# Mutating a nanobody against an actinomycete acyl carrier protein

The starting design is a 118-residue nanobody that sits against an acyl carrier protein from Actinomycetes, mainly through CDR2 and CDR3.

Target: MSDVLTRLAQIISEVVGPDFLLDVEITRETTFSDDLGLESIEFVALADKLRAHYDVDLVGFLADMDIDEIMAMSVGRLADHIEMAAARG

Starting design: QVQLVETGGGLVQPGGSLKLSCAASGSSVSLYVMGWYRQAPGKQRELVATMKLSGGAKSEDSVKGRFTISRDNAKNTVYLQMNSLKPEDTAVYYCNALDIYGGLKQYWGQGTQVTVSS

Predicted starting complex, target first:
Amino acid sequence: MSDVLTRLAQIISEVVGPDFLLDVEITRETTFSDDLGLESIEFVALADKLRAHYDVDLVGFLADMDIDEIMAMSVGRLADHIEMAAARG
Amino acid sequence: QVQLVETGGGLVQPGGSLKLSCAASGSSVSLYVMGWYRQAPGKQRELVATMKLSGGAKSEDSVKGRFTISRDNAKNTVYLQMNSLKPEDTAVYYCNALDIYGGLKQYWGQGTQVTVSS
């Protein structure tokens, strides 16, 4: 598991809270839509944390994706995007 | 919460054209990833065209070159221009809005029937 994936899982855990973690393990294959199902407030919190920690624009990343790609997006896909952005900087 | 209403369906001969409209209320279409889906009897609903949040339009391979999605923000409406229609295009057509800001929630219209027959 990459360092970014581990830290992203921690960030997601902070956003969703401890009660959620009793039912869900966050892995590369965990999807945002079907598995996490973030509410609007949680999604905004995630976006803010990603900007603060990685200078990543989550909404901008999603804005260039098709509906099917967005609905199938996994935590691993987002971690890979973050890794690619960090490698360029 | 966005509400979507499709219009413009109907009966058309093969080779004909139709333009579907998806009128949105309660929110601006520019805030959503918009899409058109269709569902023929006994088949699964399938994506036919999408407009990305950035504004880029894409039509799926099954309708490529024949169907074009477009958006008019002033009228808060999304369109599907359908040309060179074939009997296999017969389906109920649905408008979809995907809310990236709202936890990836999808909103659907009621659908409009398109029938391509001689």
């Amino acid at each position: 598991m990459s360092d970014v994936l581990t830290r992203l899982a921690q960030i997601i855990s902070e956003v969703v809270g401890p009660d959620f973690l009793l039912d869900v393990e966050i892995t590369r294959e965990t999807t945002f839509s079907d598995d996490l199902g973030l509410e609007s407030i949680e999604f905004v919190a995630l976006a803010d944390k990603l900007r603060a920690h990685y200078d990543v624009d989550l909404v901008g990343f999603l804005a260039d994706m098709d509906i099917d790609e967005i609905m199938a997006m996994s935590v691993g896909r987002l971690a890979d995007h973050i890794e690619m952005a960090a490698a360029r900087g | 919460q966005v509400q979507l209403v499709e219009t413009g369906g109907g009966l058309v001969q093969p080779g004909g054209s139709l333009k579907l409209s998806c009128a949105a209320s309660g929110s601006s279409v520019s805030l959503y990833v918009m899409g058109w889906y269709r569902q023929a009897p006994g088949k699964q609903r399938e994506l036919v065209a999408t407009m990305k949040l950035s504004g880029g339009a894409k039509s799926e391979d099954s309708v490529k070159g024949r169907f074009t999605i477009s958006r008019d923000n002033a009228k808060n409406t999304v369109y599907l221009q359908m040309n060179s229609l074939k009997p296999e295009d017969t389906a109920v057509y649905y408008c979809n809005a995907l809310d990236i800001y709202g936890g990836l929630k999808q909103y659907w219209g009621q659908g409009t029937q398109v029938t391509v027959s001689s």

Numbering runs sequentially along each chain, without an antibody scheme. The binder's CDR2 lies along target residues Ala63 to Asp66, while CDR3 covers a hydrophobic surface formed by the target's Phe43, Val59, Leu62, Ile67, Ile70 and Met71. All structures and outcomes here are computed rather than measured.

## 1. T50S

Binder Thr50, in CDR2, rests against target Asp66. T50S is predicted to make the binder stickier, and it becomes the working design. Ser50 touches target Ile67 instead, so losing a methyl group may let the two surfaces settle together differently.

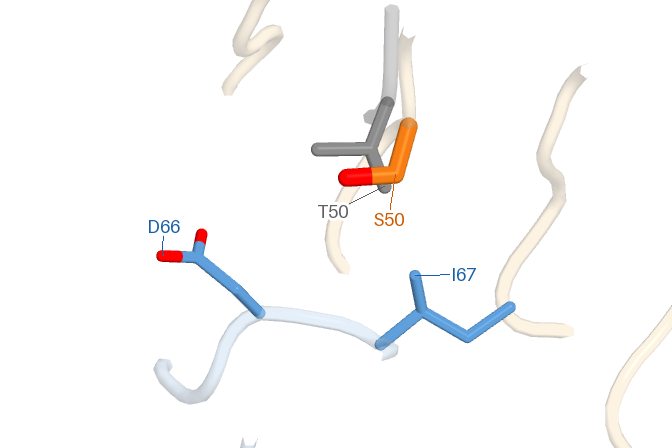
T50S beside target Asp66 and Ile67, with the old side chain gray, the new one orange and target residues blue. The close-ups each come from a single predicted structure, whose polar contacts are dashed; the discussion ignores those that don't recur across predictions.

## 2. I100M

Binder Ile100, in CDR3, contacts target Phe43, Leu62 and Ile70. Against the working design, the I100M variant loses on predicted affinity and is dropped. Methionine keeps only Leu62, although binder Val33 picks up Ile70. The flexible chain probably fills this patch less well than compact isoleucine.

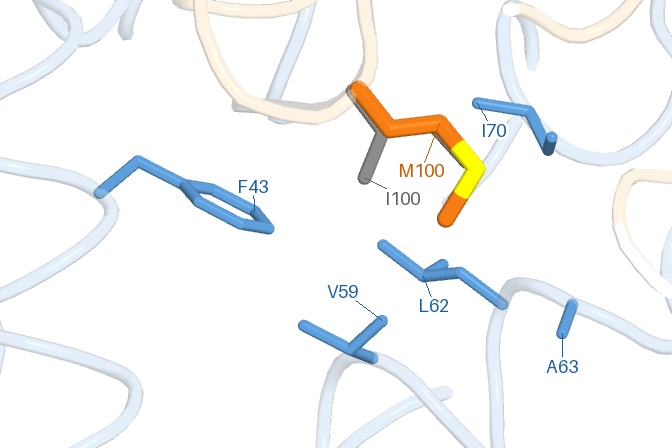
I100M among target Phe43, Val59, Leu62, Ala63 and Ile70.

## 3. L98M

Binder Leu98, also in CDR3, lies on target Ile67, Ile70 and Met71. The prediction classes L98M as roughly affinity-neutral, so leucine stays. Methionine reaches the same residues and seems to offer an equivalent hydrophobic surface.

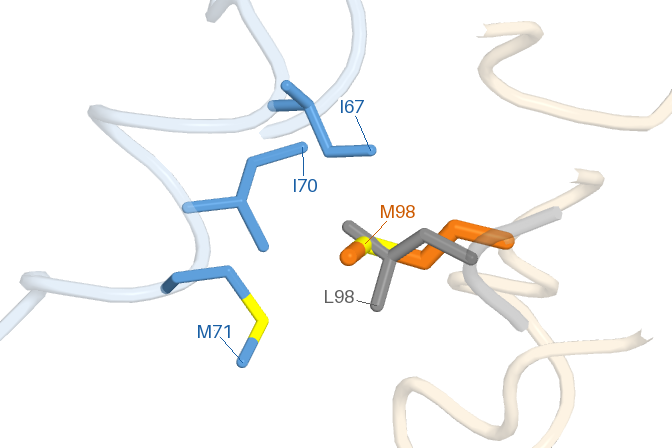
L98M against target Ile67, Ile70 and Met71.

## 4. K52M

In CDR2, binder Lys52 leans on target Asp64 and Met65 and hydrogen-bonds to the Asp64 backbone. K52M makes for a better predicted binder and is carried forward.

Met52 loses that bond but still touches both residues. Elsewhere, binder Val33 meets target Asp66 and binder Tyr37 hydrogen-bonds to target Asp68, while binder Ser50 leaves target Ile67. Binder Glu60 also no longer sits near the like-charged Asp68. The benefit may come from this broader resettling as much as from the methionine itself.

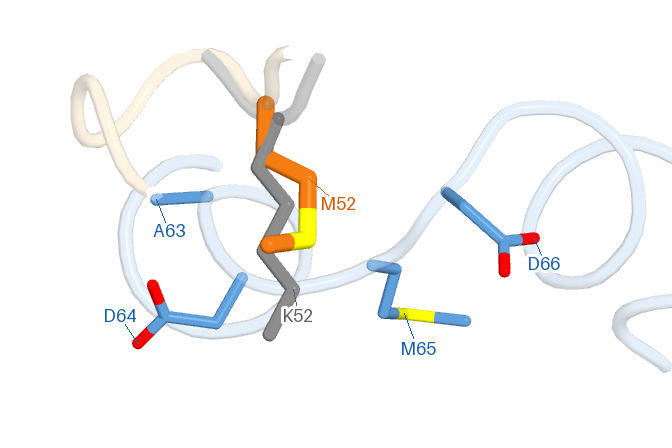
K52M alongside target Ala63, Asp64, Met65 and Asp66.

## 5. L98I

L98I moves the branch point of the binder side chain covering target Ile67, Ile70 and Met71. In the model it leaves the binder far less sticky, and Leu98 is retained.

Isoleucine has the same neighbours, but binder Tyr37 loses target Asp68 and binder Val33 trades target Asp66 for Ile70. Branching next to the backbone, which neither leucine nor methionine has, may shift how the whole nanobody sits.

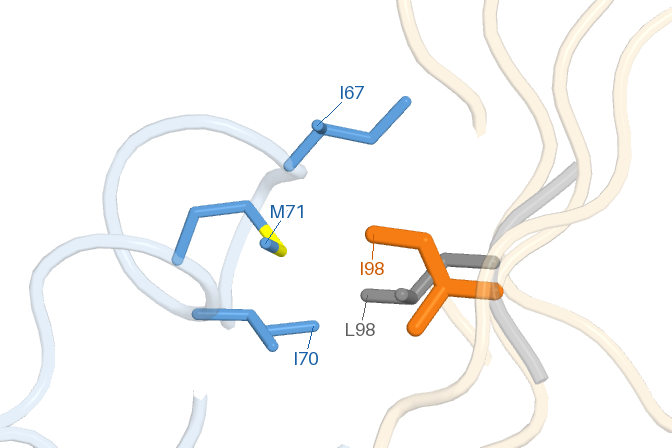
L98I with target Ile67, Ile70 and Met71.

## 6. L104V

Binder Leu104, in CDR3, spans target Phe32, Ser33 and Ile70. The L104V variant falls behind the working design on computed affinity and is set aside. Valine reaches only Ser33, and binder Ile100 loses target Phe43. New hydrogen bonds from the backbone of binder Tyr101 to target Ser40 apparently fail to compensate.

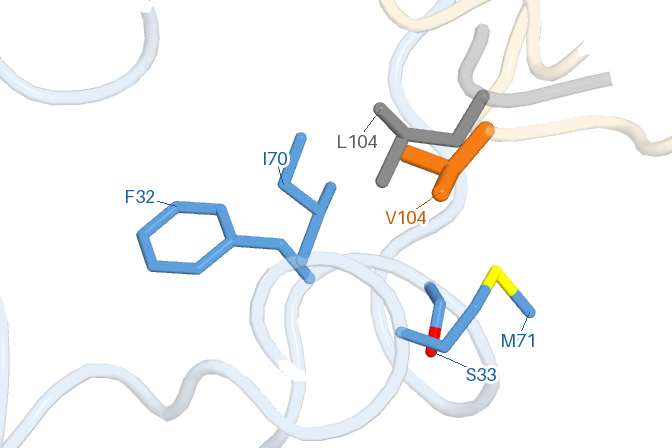
L104V near target Phe32, Ser33, Ile70 and Met71.

## 7. N96Y

Binder Asn96, at the base of CDR3, touches target Ile67. N96Y is predicted to be affinity-reducing and is not kept. Tyrosine still meets Ile67, now joined by binder Leu47 and Ser50, but the bond from binder Tyr37 to target Asp68 disappears. The bulky ring may push the interface into a less favorable arrangement.

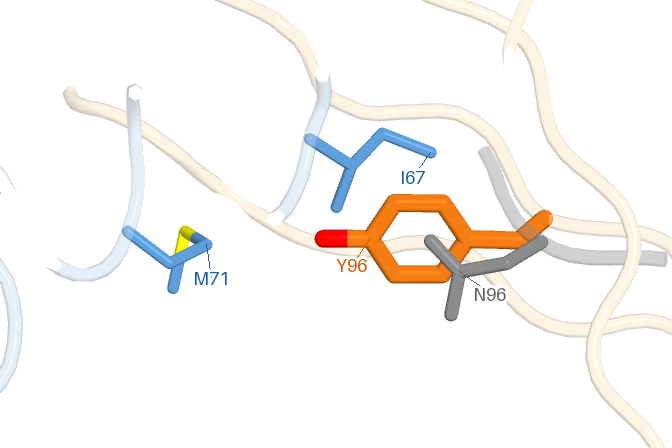
N96Y beside target Ile67 and Met71.

## 8. N96D

N96D turns the same binder amide, next to target Ile67, into a carboxylate. The modelled binder is essentially unchanged in strength, so asparagine remains. Aspartate preserves the contact, suggesting that a small polar shape matters more here than charge.

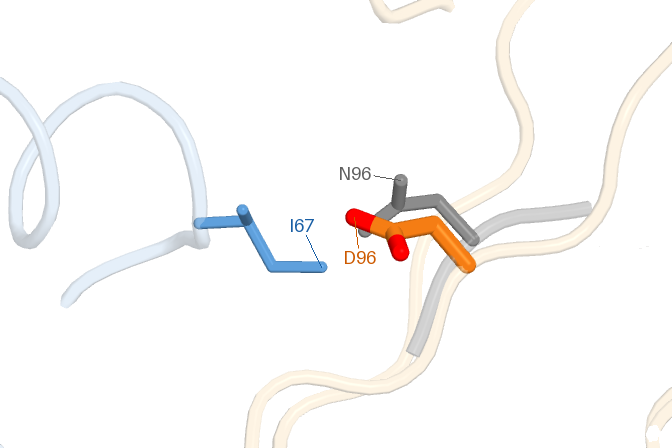
N96D next to target Ile67.

## 9. L104N

L104N puts a polar amide where the binder's leucine contacts target Phe32, Ser33 and Ile70. The binder comes out stickier in the prediction, and the mutation joins the working design.

Asn104 hydrogen-bonds to Ser33, and binder Tyr101 forms a backbone-to-backbone bond with target Ser40. Binder Ile100 and Tyr101 give up target Leu62 and Val59, respectively. A polar partner plausibly suits this loop serine well enough to outweigh the lost hydrophobic contact.

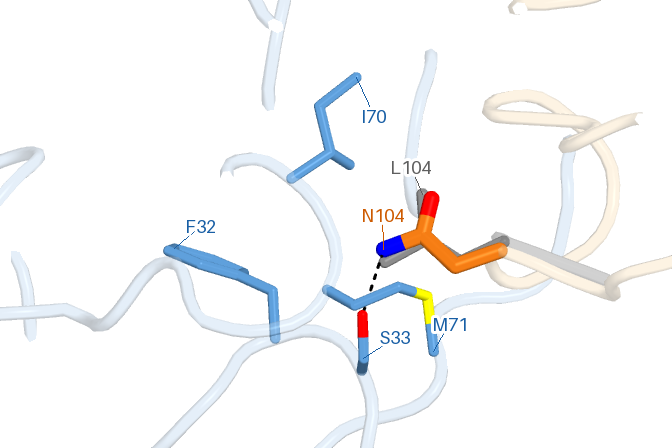
L104N with target Phe32, Ser33, Ile70 and Met71.

## 10. Q106M

Binder Gln106, late in CDR3, lies against target Met71. The Q106M variant loses on expected affinity, so glutamine stays. Methionine keeps that contact and hydrophobic contacts appear elsewhere, but binder Asn104 no longer bonds to target Ser33, which may account for the decline.

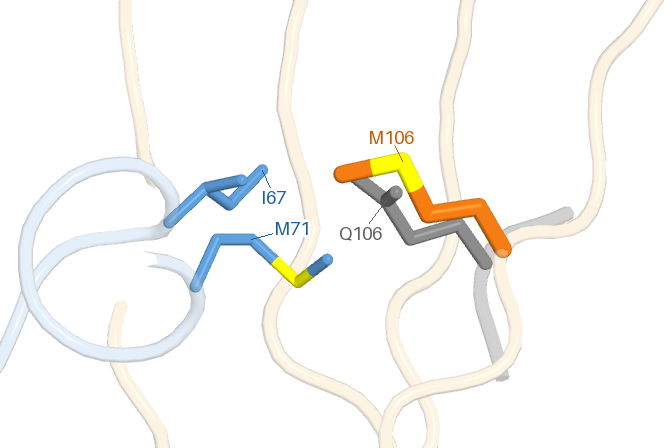
Q106M near target Ile67 and Met71.

## 11. Y101R

Binder Tyr101 sits against target Phe43, with its backbone bonded to target Ser40. Y101R is computed to be affinity-reducing and is discarded. Arginine keeps both interactions and adds another bond from its backbone to Ser40, so the contacts alone do not explain the loss.

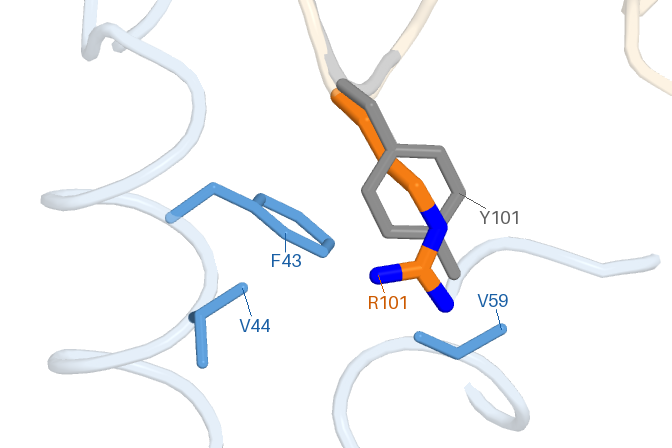
Y101R among target Phe43, Val44 and Val59.

## 12. S30D

Binder Ser30, in CDR1, has no consistent contact with the target. S30D makes for about the same predicted binding and is not adopted. Aspartate finds no partner either, and its charge is probably too distant to matter.

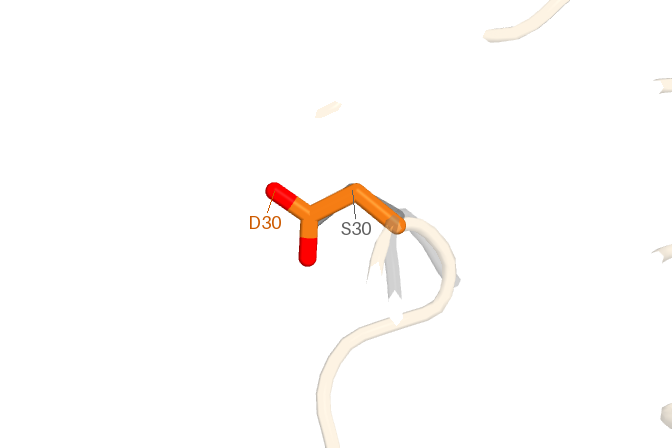
S30D, with no target residue close enough to draw.

## 13. N96L

N96L replaces the binder's asparagine beside target Ile67 with a nonpolar residue of similar size. The binder is predicted to be far less sticky, and Asn96 stays. The complex cannot be placed reliably, so there are no new contacts to interpret. Taken with the tyrosine and aspartate variants, this suggests a need for both small size and polarity.

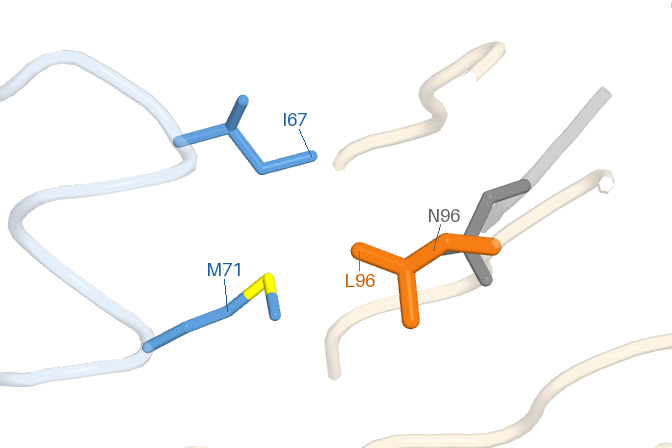
N96L with target Ile67 and Met71.

## 14. Y101L

Y101L removes the ring from the binder residue that meets target Phe43 and Ser40. This variant loses heavily on modelled affinity and is dropped. Leucine still touches Phe43, but the backbone bond to Ser40 is gone. Since arginine kept that bond and also fell short, the aromatic ring itself may be valuable.

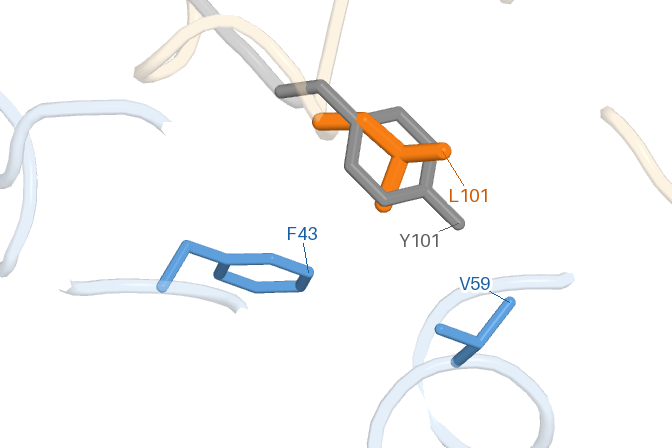
Y101L beside target Phe43 and Val59.

## 15. M52V

Binder Met52 now runs along target Asp64, Met65 and Asp66. The prediction classes M52V as affinity-reducing, leaving the working design as it is. Valine touches target Ala63 in place of Asp66, and binder Lys58 moves its salt bridge from Asp66 to target Glu69. The shorter side chain may support this loop less well.

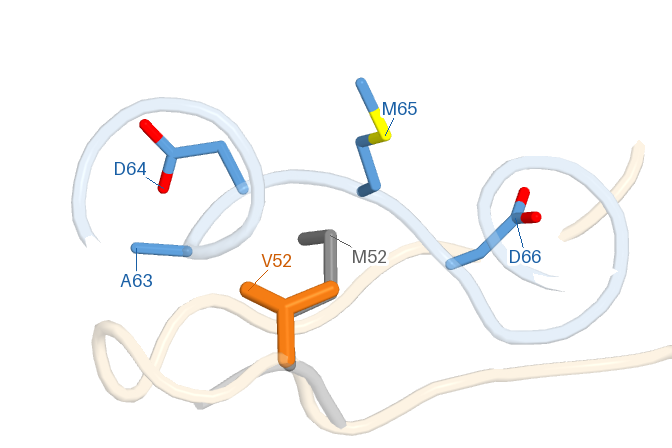
M52V alongside target Ala63 through Asp66.

## 16. M52L

M52L again replaces the binder methionine lying on target Asp64, Met65 and Asp66. It makes for a better binder by prediction and is kept.

Leu52 contacts Asp64 and Asp66, while binder Lys58 adds a salt bridge to target Glu69 without giving up Asp66. Leucine, longer than valine and less flexible than methionine, may position CDR2 so that the lysine reaches both acids.

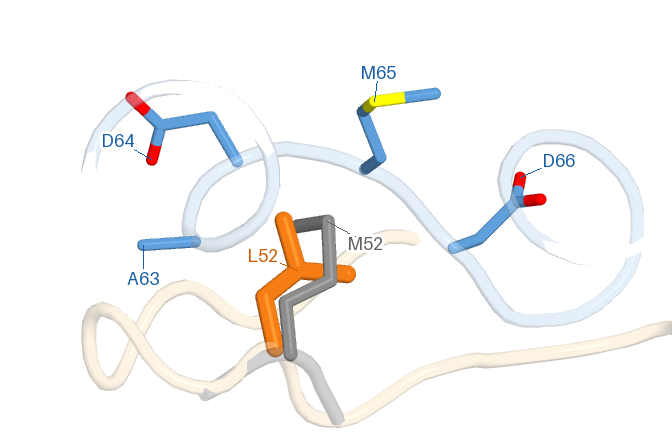
M52L against target Ala63 through Asp66.

## 17. I100F

Binder Ile100 at this point touches target Phe43 and Ile70. I100F is expected to render the binder far less sticky, so isoleucine remains. Phenylalanine keeps both and adds target Leu62, so lost contacts are not the explanation. As with methionine, its shape may fit the patch poorly.

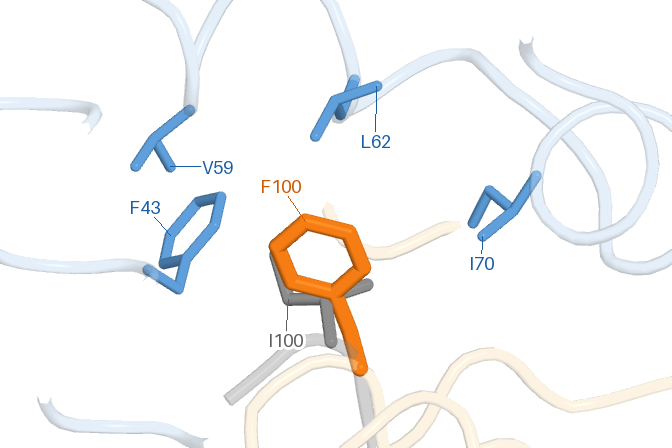
I100F among target Phe43, Val59, Leu62 and Ile70.

## 18. N104V

Binder Asn104 hydrogen-bonds to target Ser33. The N104V variant loses to the working design on predicted affinity and is rejected. Valine touches Ser33, but its side chain cannot hydrogen-bond, and binder Ile100 again loses target Phe43. Valine seems to supply neither leucine's reach nor asparagine's polarity.

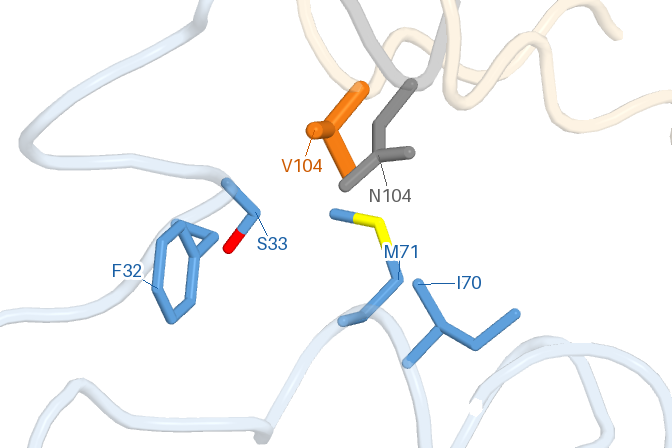
N104V near target Phe32, Ser33, Ile70 and Met71.

## The final design and what this target wants

The best design is variant 16, which carries T50S, K52L (by way of methionine) and L104N. It is predicted to bind far better than the start, with a confidently modelled interface.

Final design: QVQLVETGGGLVQPGGSLKLSCAASGSSVSLYVMGWYRQAPGKQRELVASMLLSGGAKSEDSVKGRFTISRDNAKNTVYLQMNSLKPEDTAVYYCNALDIYGGNKQYWGQGTQVTVSS

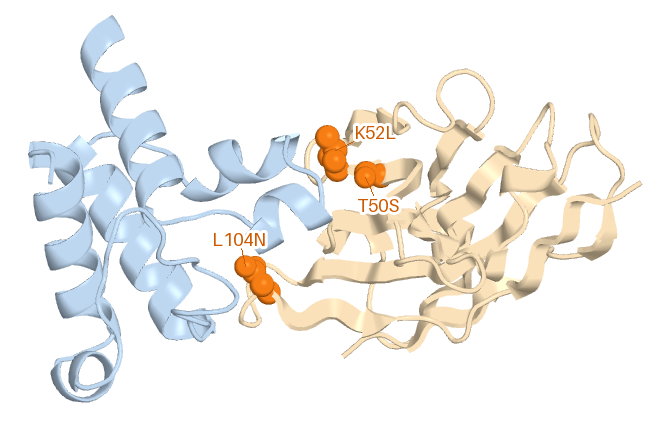
The final complex, with the target pale blue, the binder pale orange and side chains that differ from the start as orange spheres.

On the target's hydrophobic surface, the predictions favor particular shapes: binder Leu98 (or methionine) over Ile67 and Ile70, binder Ile100 against Phe43 and Ile70, and binder Tyr101 against Phe43. Around these, they favor polar binder residues: asparagine or aspartate at 96, glutamine at 106, and asparagine at 104 to bond with target Ser33.

Along the target's acidic stretch, they favor a small serine at binder position 50 and leucine at 52. The final model also has binder Lys58 bridging target Asp66 and Glu69, binder Tyr37 bonding to target Asp68, and the backbone of binder Leu53 and Ser54 holding target Ala63, though no variant tests those positions directly.

The predictions argue against isoleucine at 98, valine at 52 or 104, methionine or phenylalanine at 100, arginine or leucine at 101, and bulky or nonpolar residues at 96. Check the whole interface after each mutation, because several unfavorable ones keep their own contacts while disrupting a hydrogen bond elsewhere.